The target is an outer membrane lipoprotein-sorting protein from Verrucomicrobiota, possibly just one domain of it. The site spans several strands and loops and mixes exposed rings with charged side chains. The binder is a nanobody, numbered sequentially along its chain rather than by an antibody scheme.

Target sequence: MTLLTIAAFLALAAASHADETVAAKATSGRFQITQEYHEYQGDKGDQGEFVETVRFADTTLPSVRLSGMPWPGNYHISPDEHWLLRTQKTGSGESIAMLYHIEENGRVSEVIGFDDLLWNVFDSNSPVRKKELYHNRVSEAAWADDSATLTIVLKGTEASSPGDDIECPVIYNLKTNKALLKPSSSKPDTKSPP

Starting nanobody: QVQLVESGGGLVQAGGSLRLSCAASGSSRLVYDWGWYRQAPGKQREVVATSIIGFSPKYADSVKGRFTISRDNDKNTVDLQMNNLKPEDTADYYCRAEIPTRSGDGLDYWGQGTQVTVSS

The predicted pose of the binder on its target:
């Protein structure tokens, strides 16, 4: 049994393509996210995208392909390993947040509109709207130890104030599916970053 | 070797028009993210307009409705049509290209710039 289990796990790892890389791996080894760049030719020149795949150690569970972009995703796995945060470049200095639920049975589902939910906090708490900003991005993201709370820092830049970033720290709660402006009461800071 | 070459700058009276062009030579890869930036004397470089494959163009508020970015993927070029020019539009204009690579790094290229002067 032990040799078969080790061989099955090693065969899964060896079945990864030579061009595939591991972007993130669950601490338990239950799953990992792999990335492989796929190039294709069109009449108008070379193009390519990263194929992003959730691969399970349990070989009875099929791999799940995530949406691809010309740039690789960056991944943050919740401590309970049931949630996957992806931060994804979408252009020069621009990125979005994507959230996936990963079930024990291998089902992977996306929380639709997650990035918009985060930016609605900015629009509700700022005289400047997201649509007036450039280089809108996710600059920081972290799971709380309870696997139910994400802290995310959104950033953008006003064209009239180049070099000055506007920050919006957001707390998102999985159980309520709500995002709120991060309170500063637990860690007072008398200086605001730019 | 990828090089970006801007053209079309010059001197124009307020209310006039100019069309800037930028070509990416030396690349078989499609430019994914085109941008026009400008820098006036004593100011920081600012974004004017961007064109990303799969997205609508985005414009700085100061040029919205007056400037139009367009791209030709067959020629790997980007243009900026500038109408109803104002003295505040006087600046060096730069094109920028980002070409995604298999390593996951985007390669950024900048042109040398073309001067636009709008006289009052």
């Amino acid at each position: 049994m032990t040799l078969l289990t080790i061989a099955a796990f090693l065969a899964l790892a060896a079945a990864s393509h030579a061009d595939e890389t591991v972007a993130a791996k669950a601490t338990s080894g239950r799953f990992q996210i792999t990335q492989e760049y796929h190039e294709y030719q069109g009449d108008k020149g070379d193009q390519g995208e990263f194929v992003e795949t959730v691969r399970f150690a349990d070989t009875t569970l099929p791999s799940v392909r995530l949406s691809g972009m010309p740039w690789p995703g960056n991944y943050h796995i919740s401590p309970d390993e049931h949630w996957l945060l992806r931060t994804q470049k979408t252009g020069s200095g621009e990125s979005i947040a994507m959230l996936y639920h990963i079930e024990e049975n291998g089902r992977v589902s996306e929380v639709i509109g997650f990035d918009d939910l985060l930016w609605n906090v900015f629009d509700s708490n700022s005289p400047v709207r997201k649509k007036e900003l450039y280089h809108n991005r996710v600059s920081e993201a972290a799971w709380a130890d309870d696997s139910a709370t994400l802290t995310i820092v959104l950033k953008g830049t006003e064209a009239s104030s180049p070099g000055d970033d506007i920050e919006c720290p957001v707390i998102y709660n999985l159980k309520t599916n709500k995002a709120l402006l991060k309170p500063s009461s637990s860690k007072p800071d008398t200086k605001s970053p730019p | 070797q990828v090089q970006l070459v801007e053209s079309g700058g010059g001197l124009v009276q307020a209310g006039g028009s100019l069309r800037l062009s930028c070509a990416a030579s030396g690349s078989s890869r499609l430019v994914y993210d085109w941008g026009w930036y400008r820098q006036a004397p004593g100011k920081q470089r600012e974004v004017v307009a961007t064109s990303i494959i799969g997205f609508s163009p985005k414009y700085a508020d100061s040029v919205k409705g007056r400037f139009t970015i367009s791209r030709d993927n067959d020629k790997n070029t980007v243009d900026l049509q500038m109408n109803n020019l104002k003295p505040e539009d006087t600046a060096d204009y730069y094109c920028r290209a980002e070409i995604p690579t298999r390593s996951g790094d985007g390669l950024d290229y900048w042109g040398q710039g073309t001067q636009v002067t709008v006289s009052s």

All structures here are computed, so every effect on binding is a prediction, not a measurement.

The starting design is the first running best. Its CDR1 and CDR3 meet the target around Y37, D46, W71 and S92, while CDR2 and nearby framework residues lie against the target's Y134. Edited positions always belong to the binder.

For L to V at position 30, R to K at 102 and G to N at 104, the prediction is that binding goes down. Beforehand, L30 in CDR1 rests against the target's Q47, while in CDR3, R102 lies along the target's Y37 and pairs with its E39, and G104 only grazes the surface. The variant cannot be placed reliably, so its new contacts are unknown. Lysine keeps the charge but lacks arginine's flat end, which may matter beside a ring.

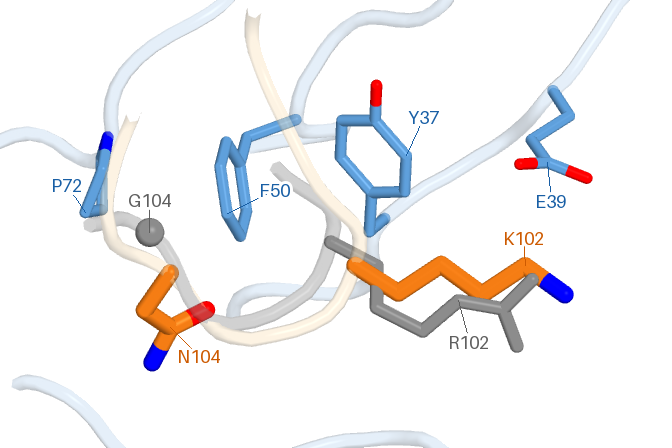
R to K at 102 and G to N at 104 near the target's Y37, E39, F50 and P72, with old side chains gray, new ones orange and target residues blue. These views use one predicted model apiece and draw its polar contacts as dashes; only those that persist from model to model count as bonds in the text.

Y to I at position 32, R to M at 96 and R to W at 102 appear highly detrimental to predicted binding. Y32 in CDR1 had covered the target's P70 and W71, and R96 in CDR3 had hydrogen-bonded to its S92. No dependable pose emerges. Methionine cannot donate that bond, and tryptophan cannot form the R102 salt bridge.

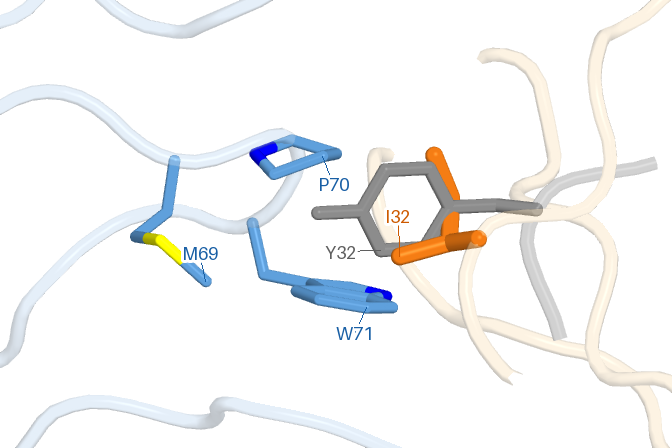
Y to I at 32 beside the target's M69, P70 and W71.

What R to S at position 29 and E to A at 98 do to modeled binding, relative to the running best, is reduce it sharply. The placement becomes uncertain, plausibly because both residues made salt bridges: R29 in CDR1 with the target's E39, and E98 in CDR3 with its K89.

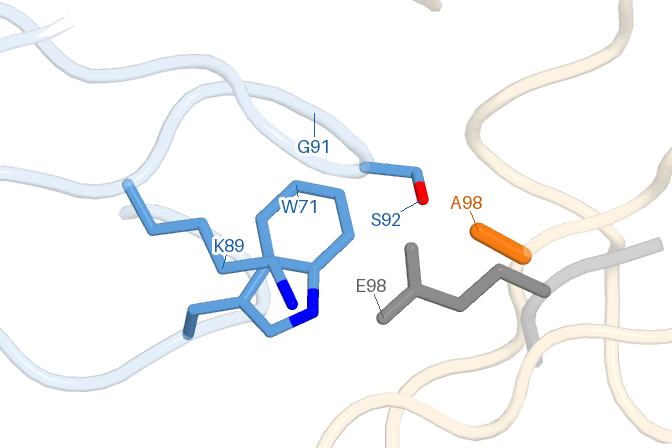
E to A at 98 among the target's W71, K89, G91 and S92.

The predicted effect of D to H at position 33, T to Y at 101 and R to Y at 102 is strongly unfavorable. D33 in CDR1 had accepted a hydrogen bond from the backbone of the target's S92, and T101 had skimmed its Y37 and F50. Adjacent tyrosines may crowd CDR3, but without a credible pose that is a guess.

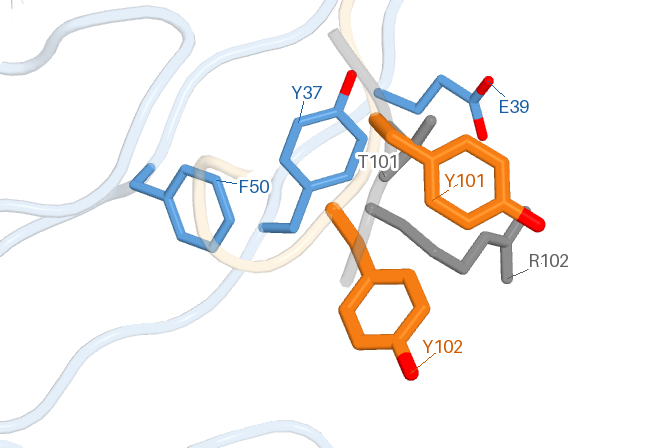
T to Y at 101 and R to Y at 102, laid onto the earlier pose near the target's Y37, E39 and F50.

For Y to D at position 32, R to F at 102 and G to Y at 106, the computed call is that binding is far down. G106 in CDR3 had only brushed the target's W71, and the variant finds no settled position. Aspartate probably makes a poor cover for the target's P70 and W71, since burying a charge is costly.

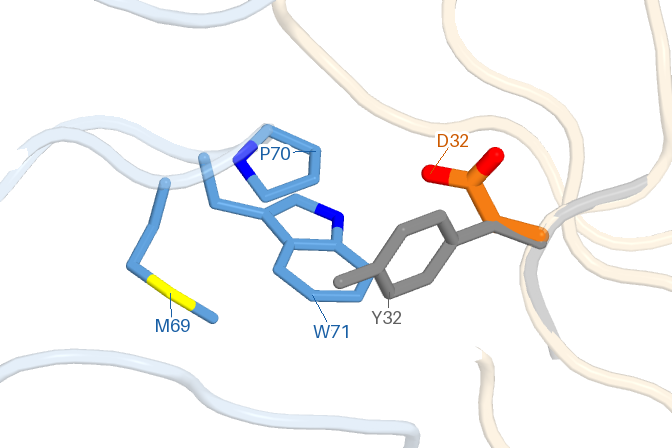
Y to D at 32, laid onto the earlier pose by the target's M69, P70 and W71.

L to K at position 30, Y to K at 32 and P to D at 100 look very harmful to predicted binding. P100 in CDR3 had shared the target's P70 and W71 with Y32. The pose is unresolved, perhaps because charges replace nonpolar contacts throughout.

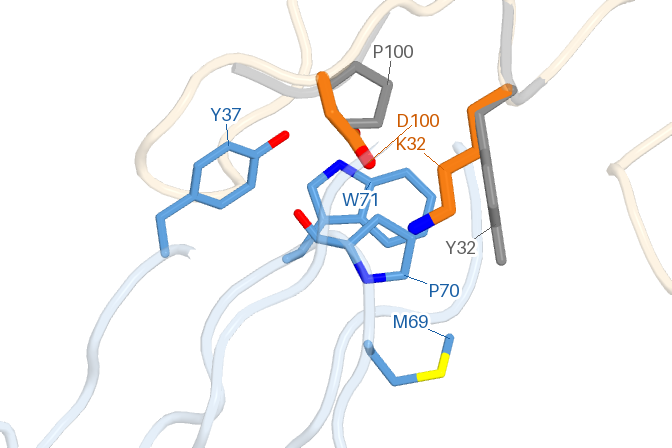
Y to K at 32 and P to D at 100, laid onto the earlier pose near the target's Y37, P70 and W71.

S to Y at position 103 does essentially nothing to modeled binding. This CDR3 serine just reaches the target's F50, and the tyrosine makes no consistent contact, although the binder's N73 now meets the target's K44. A large ring seems to add little without a surface to lie on. The starting design remains the running best.

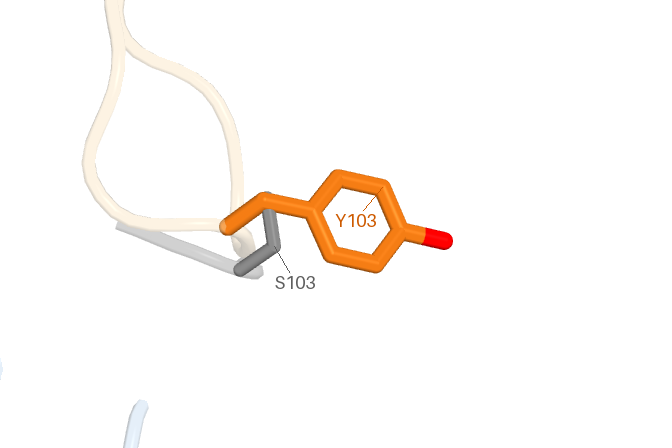
S to Y at 103, with no target residue close enough to draw.

The expected effect of S to L at position 28, Y to F at 32 and Y to K at 59 is strongly unfavorable. S28 in CDR1 and Y59 in CDR2 had bonded through their backbones to the target's D46 and Y134, respectively, and phenylalanine keeps the ring at 32. The variant has no trustworthy pose, and the old contacts do not explain why.

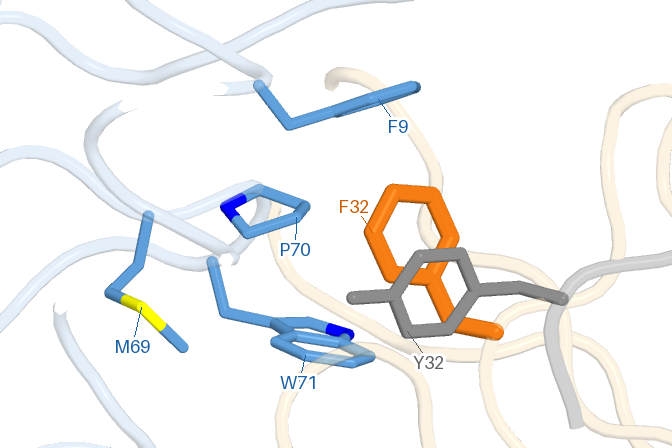
Y to F at 32 near the target's F9, M69, P70 and W71.

With R to K at position 96, E to T at 98 and P to I at 100, predicted binding is far down. These CDR3 residues had engaged the target's S92, K89, W71 and P70. No reliable placement results, possibly because the loop loses both a salt bridge and proline's stiffness.

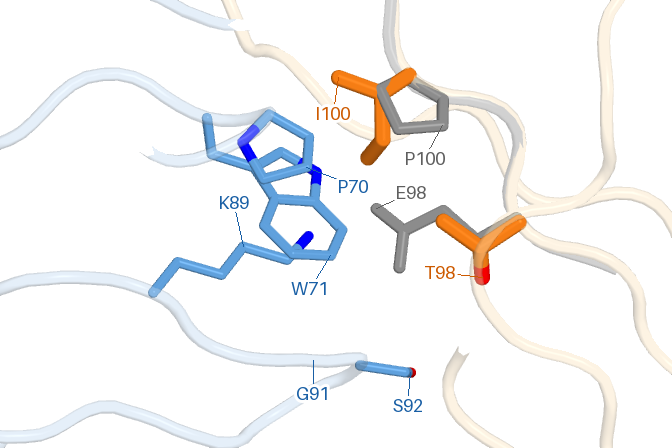
E to T at 98 and P to I at 100, laid onto the earlier pose by the target's P70, W71, K89 and S92.

F to R at position 55 appears beneficial to predicted binding. The CDR2 phenylalanine hardly reaches the target's T90, whereas arginine hydrogen-bonds to it and forms a salt bridge with the target's E94. A long, positive donor seems to suit this polar, acidic spot, and as a lone edit it earns the credit. This variant becomes the running best.

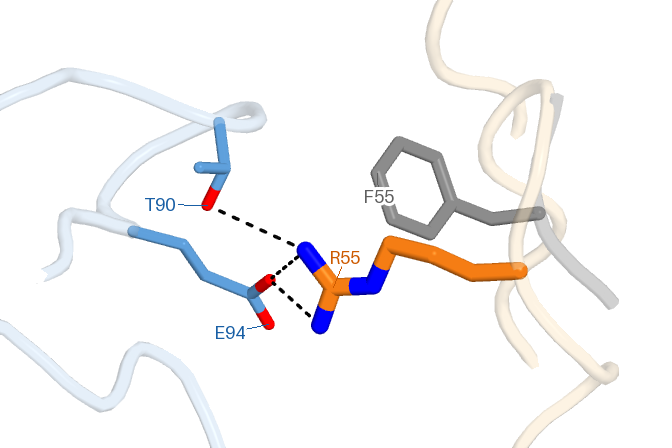
F to R at 55 beside the target's T90 and E94.

What R to S at position 29 and T to S at 101 do to computed binding is reduce it. In this comparison, both R29 and S29 only graze the target's D46. S101 keeps T101's light touch on the target's Y37 and F50 but loses P70. Such small differences leave the decline largely unexplained.

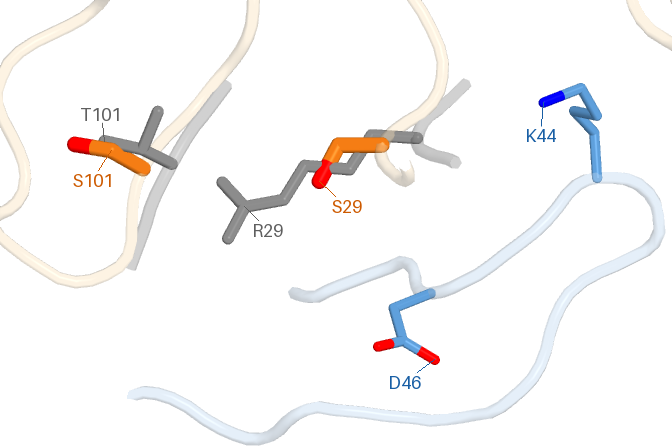
R to S at 29 and T to S at 101, with the target's K44 and D46.

The modeled effect of D to Y at position 33 is strongly unfavorable. Tyrosine still leans on the target's S92 but loses the hydrogen bond to its backbone, and the bond between the binder's S28 and the target's D46 also disappears. The bulky ring may displace CDR1, where a compact acceptor fits.

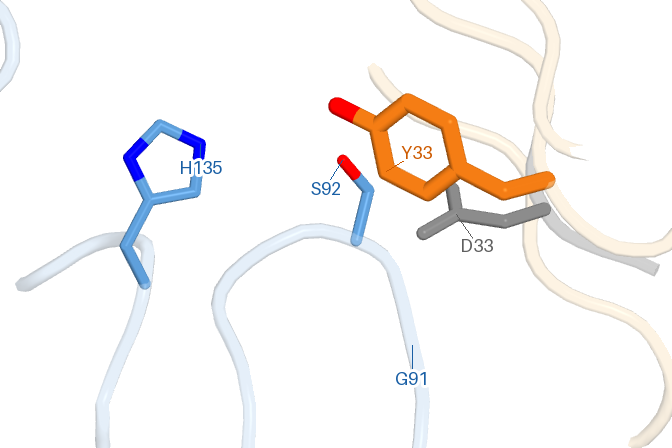
D to Y at 33 near the target's G91, S92 and H135.

For S to T at position 28 and G to W at 104, the prediction is that binding is up. T28 keeps the backbone bond to the target's D46 and adds a side-chain bond. Where glycine offered almost nothing, W104 nestles against the target's P72, N74, T87, K89 and S95, and its backbone bonds to K89. The binder's E98 gains a bond to the target's W71, while its Q44 leaves the target's P162. Filling empty space probably helps, though neither edit is isolated. Both join R55 in the running best.

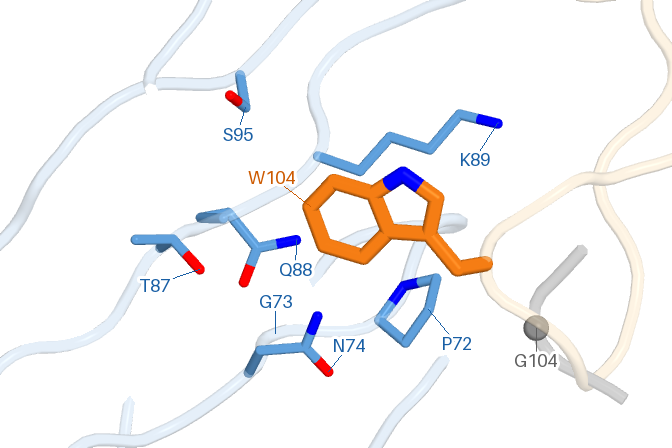
G to W at 104, with the old binder laid onto the new pose, among the target's P72, N74, T87, K89 and S95.

R to P at position 29, T to I at 101 and R to I at 102 appear very damaging to predicted binding. In the running best, R29 engages the target's Y37 and E39, and R102 its Y37 and D19. The variant's placement is doubtful, perhaps because these acids lose their positive partners.

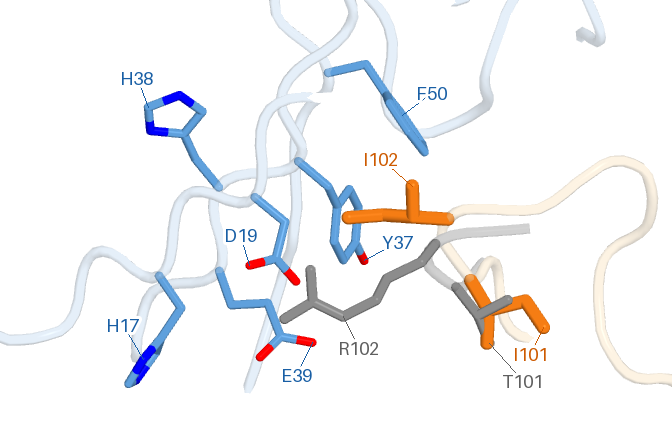
T to I at 101 and R to I at 102, laid onto the earlier pose near the target's D19, Y37, E39 and F50.

E to S at position 98 greatly reduces modeled binding. E98 had paired with the target's K89 and hydrogen-bonded to its W71 and the backbone of S92. Serine is short and neutral, and in this background nothing seems to compensate, leaving no dependable pose.

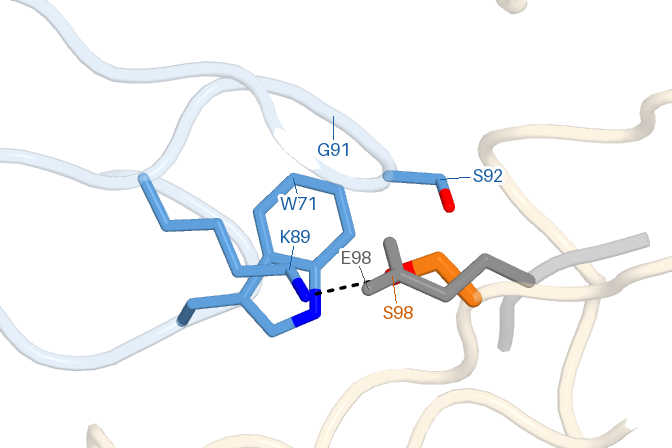
E to S at 98 among the target's W71, K89, G91 and S92.

The predicted effect of T to I at position 28 and W to G at 104 is strongly unfavorable. Isoleucine has no hydroxyl for the target's D46, and glycine gives up the broad contact around its P72 and K89. The complex cannot be placed with confidence, and either loss could be responsible.

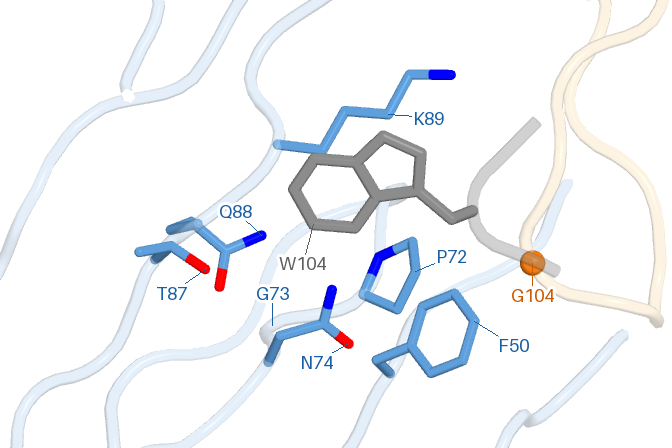
W to G at 104, laid onto the earlier pose near the target's P72, N74, T87 and K89.

For I to K at position 52, E to S at 98 and D to L at 108, the computed call is that binding is up. In CDR2, isoleucine's faint contacts give way to a lysine that pairs with the target's E94 and bonds to the backbone of its S92. S98 surrenders glutamate's bonds, and L108 in CDR3 just brushes S92. The binder's P100 gains a backbone bond to the target's Y37 and W104 reaches its G73, while Y32 leaves its W71. Since S98 alone fares badly, its companions evidently compensate, most plausibly through K52. All three edits enter the running best.

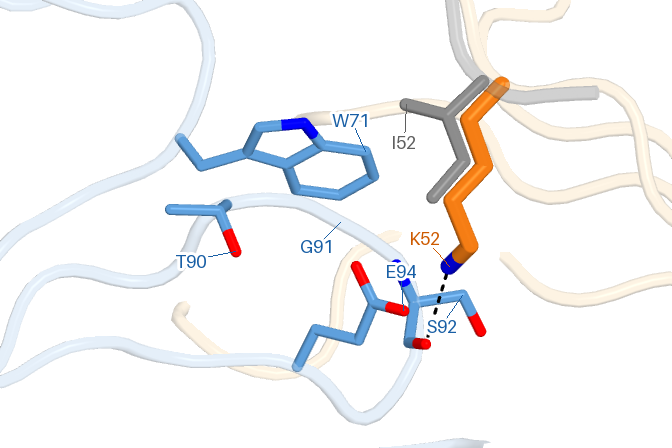
I to K at 52 near the target's W71, T90, S92 and E94.

R to L at position 29, D to R at 33 and I to V at 99 look highly detrimental to predicted binding. I99 in CDR3 had only skimmed the target's W71. No reliable pose remains, perhaps because leucine cannot pair with the target's E39 and arginine cannot accept the bond from its S92 backbone.

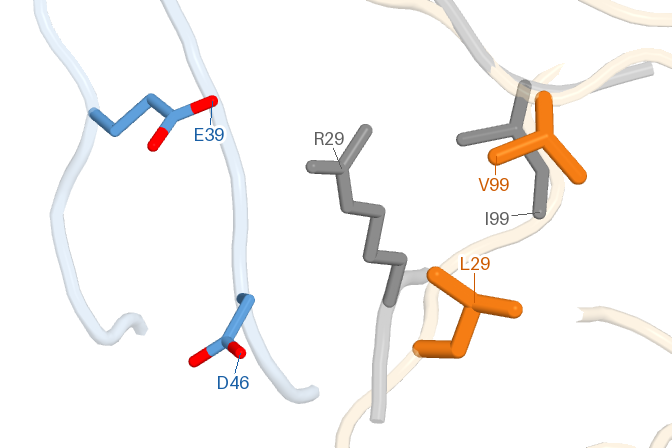
R to L at 29 and I to V at 99, laid onto the earlier pose, with the target's E39 and D46.

The best design overall carries T28, K52, R55, S98, W104 and L108. It has a confidently modeled interface and is predicted to bind far better than the start.

Final nanobody: QVQLVESGGGLVQAGGSLRLSCAASGSTRLVYDWGWYRQAPGKQREVVATSKIGRSPKYADSVKGRFTISRDNDKNTVDLQMNNLKPEDTADYYCRASIPTRSWDGLLYWGQGTQVTVSS

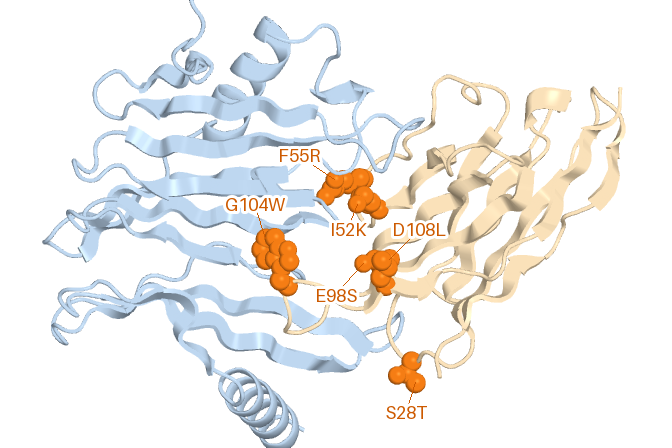
The final complex, with the target pale blue, the binder pale orange and side chains that differ from the start as orange spheres.

For this target, the predictions favor long, positive side chains facing its acids: R55 and K52 at the target's E94, R29 at its E39, and R102 by its D19 and Y37. They favor compact polar groups at T28, for the target's D46, and D33, for its S92, which R96 also bonds. Rings suit the target's stretch from P70 to N74, with Y32 and P100 at one end and a large aromatic, W104, at the other. The binder's V47, T50 and K58 lie against the target's Y134, and the backbone at 59 and 60 bonds to it. Single edits give the firmest evidence, and the remaining preferences rest on grouped edits or contacts alone.

The predictions argue against a bulky residue at 33 and against shortening E98 without compensating edits, and they show no gain from a ring at 103. Every variant replacing R29, Y32, P100 or R102 also fares worse, though always with other edits present, so keeping them is the cautious choice.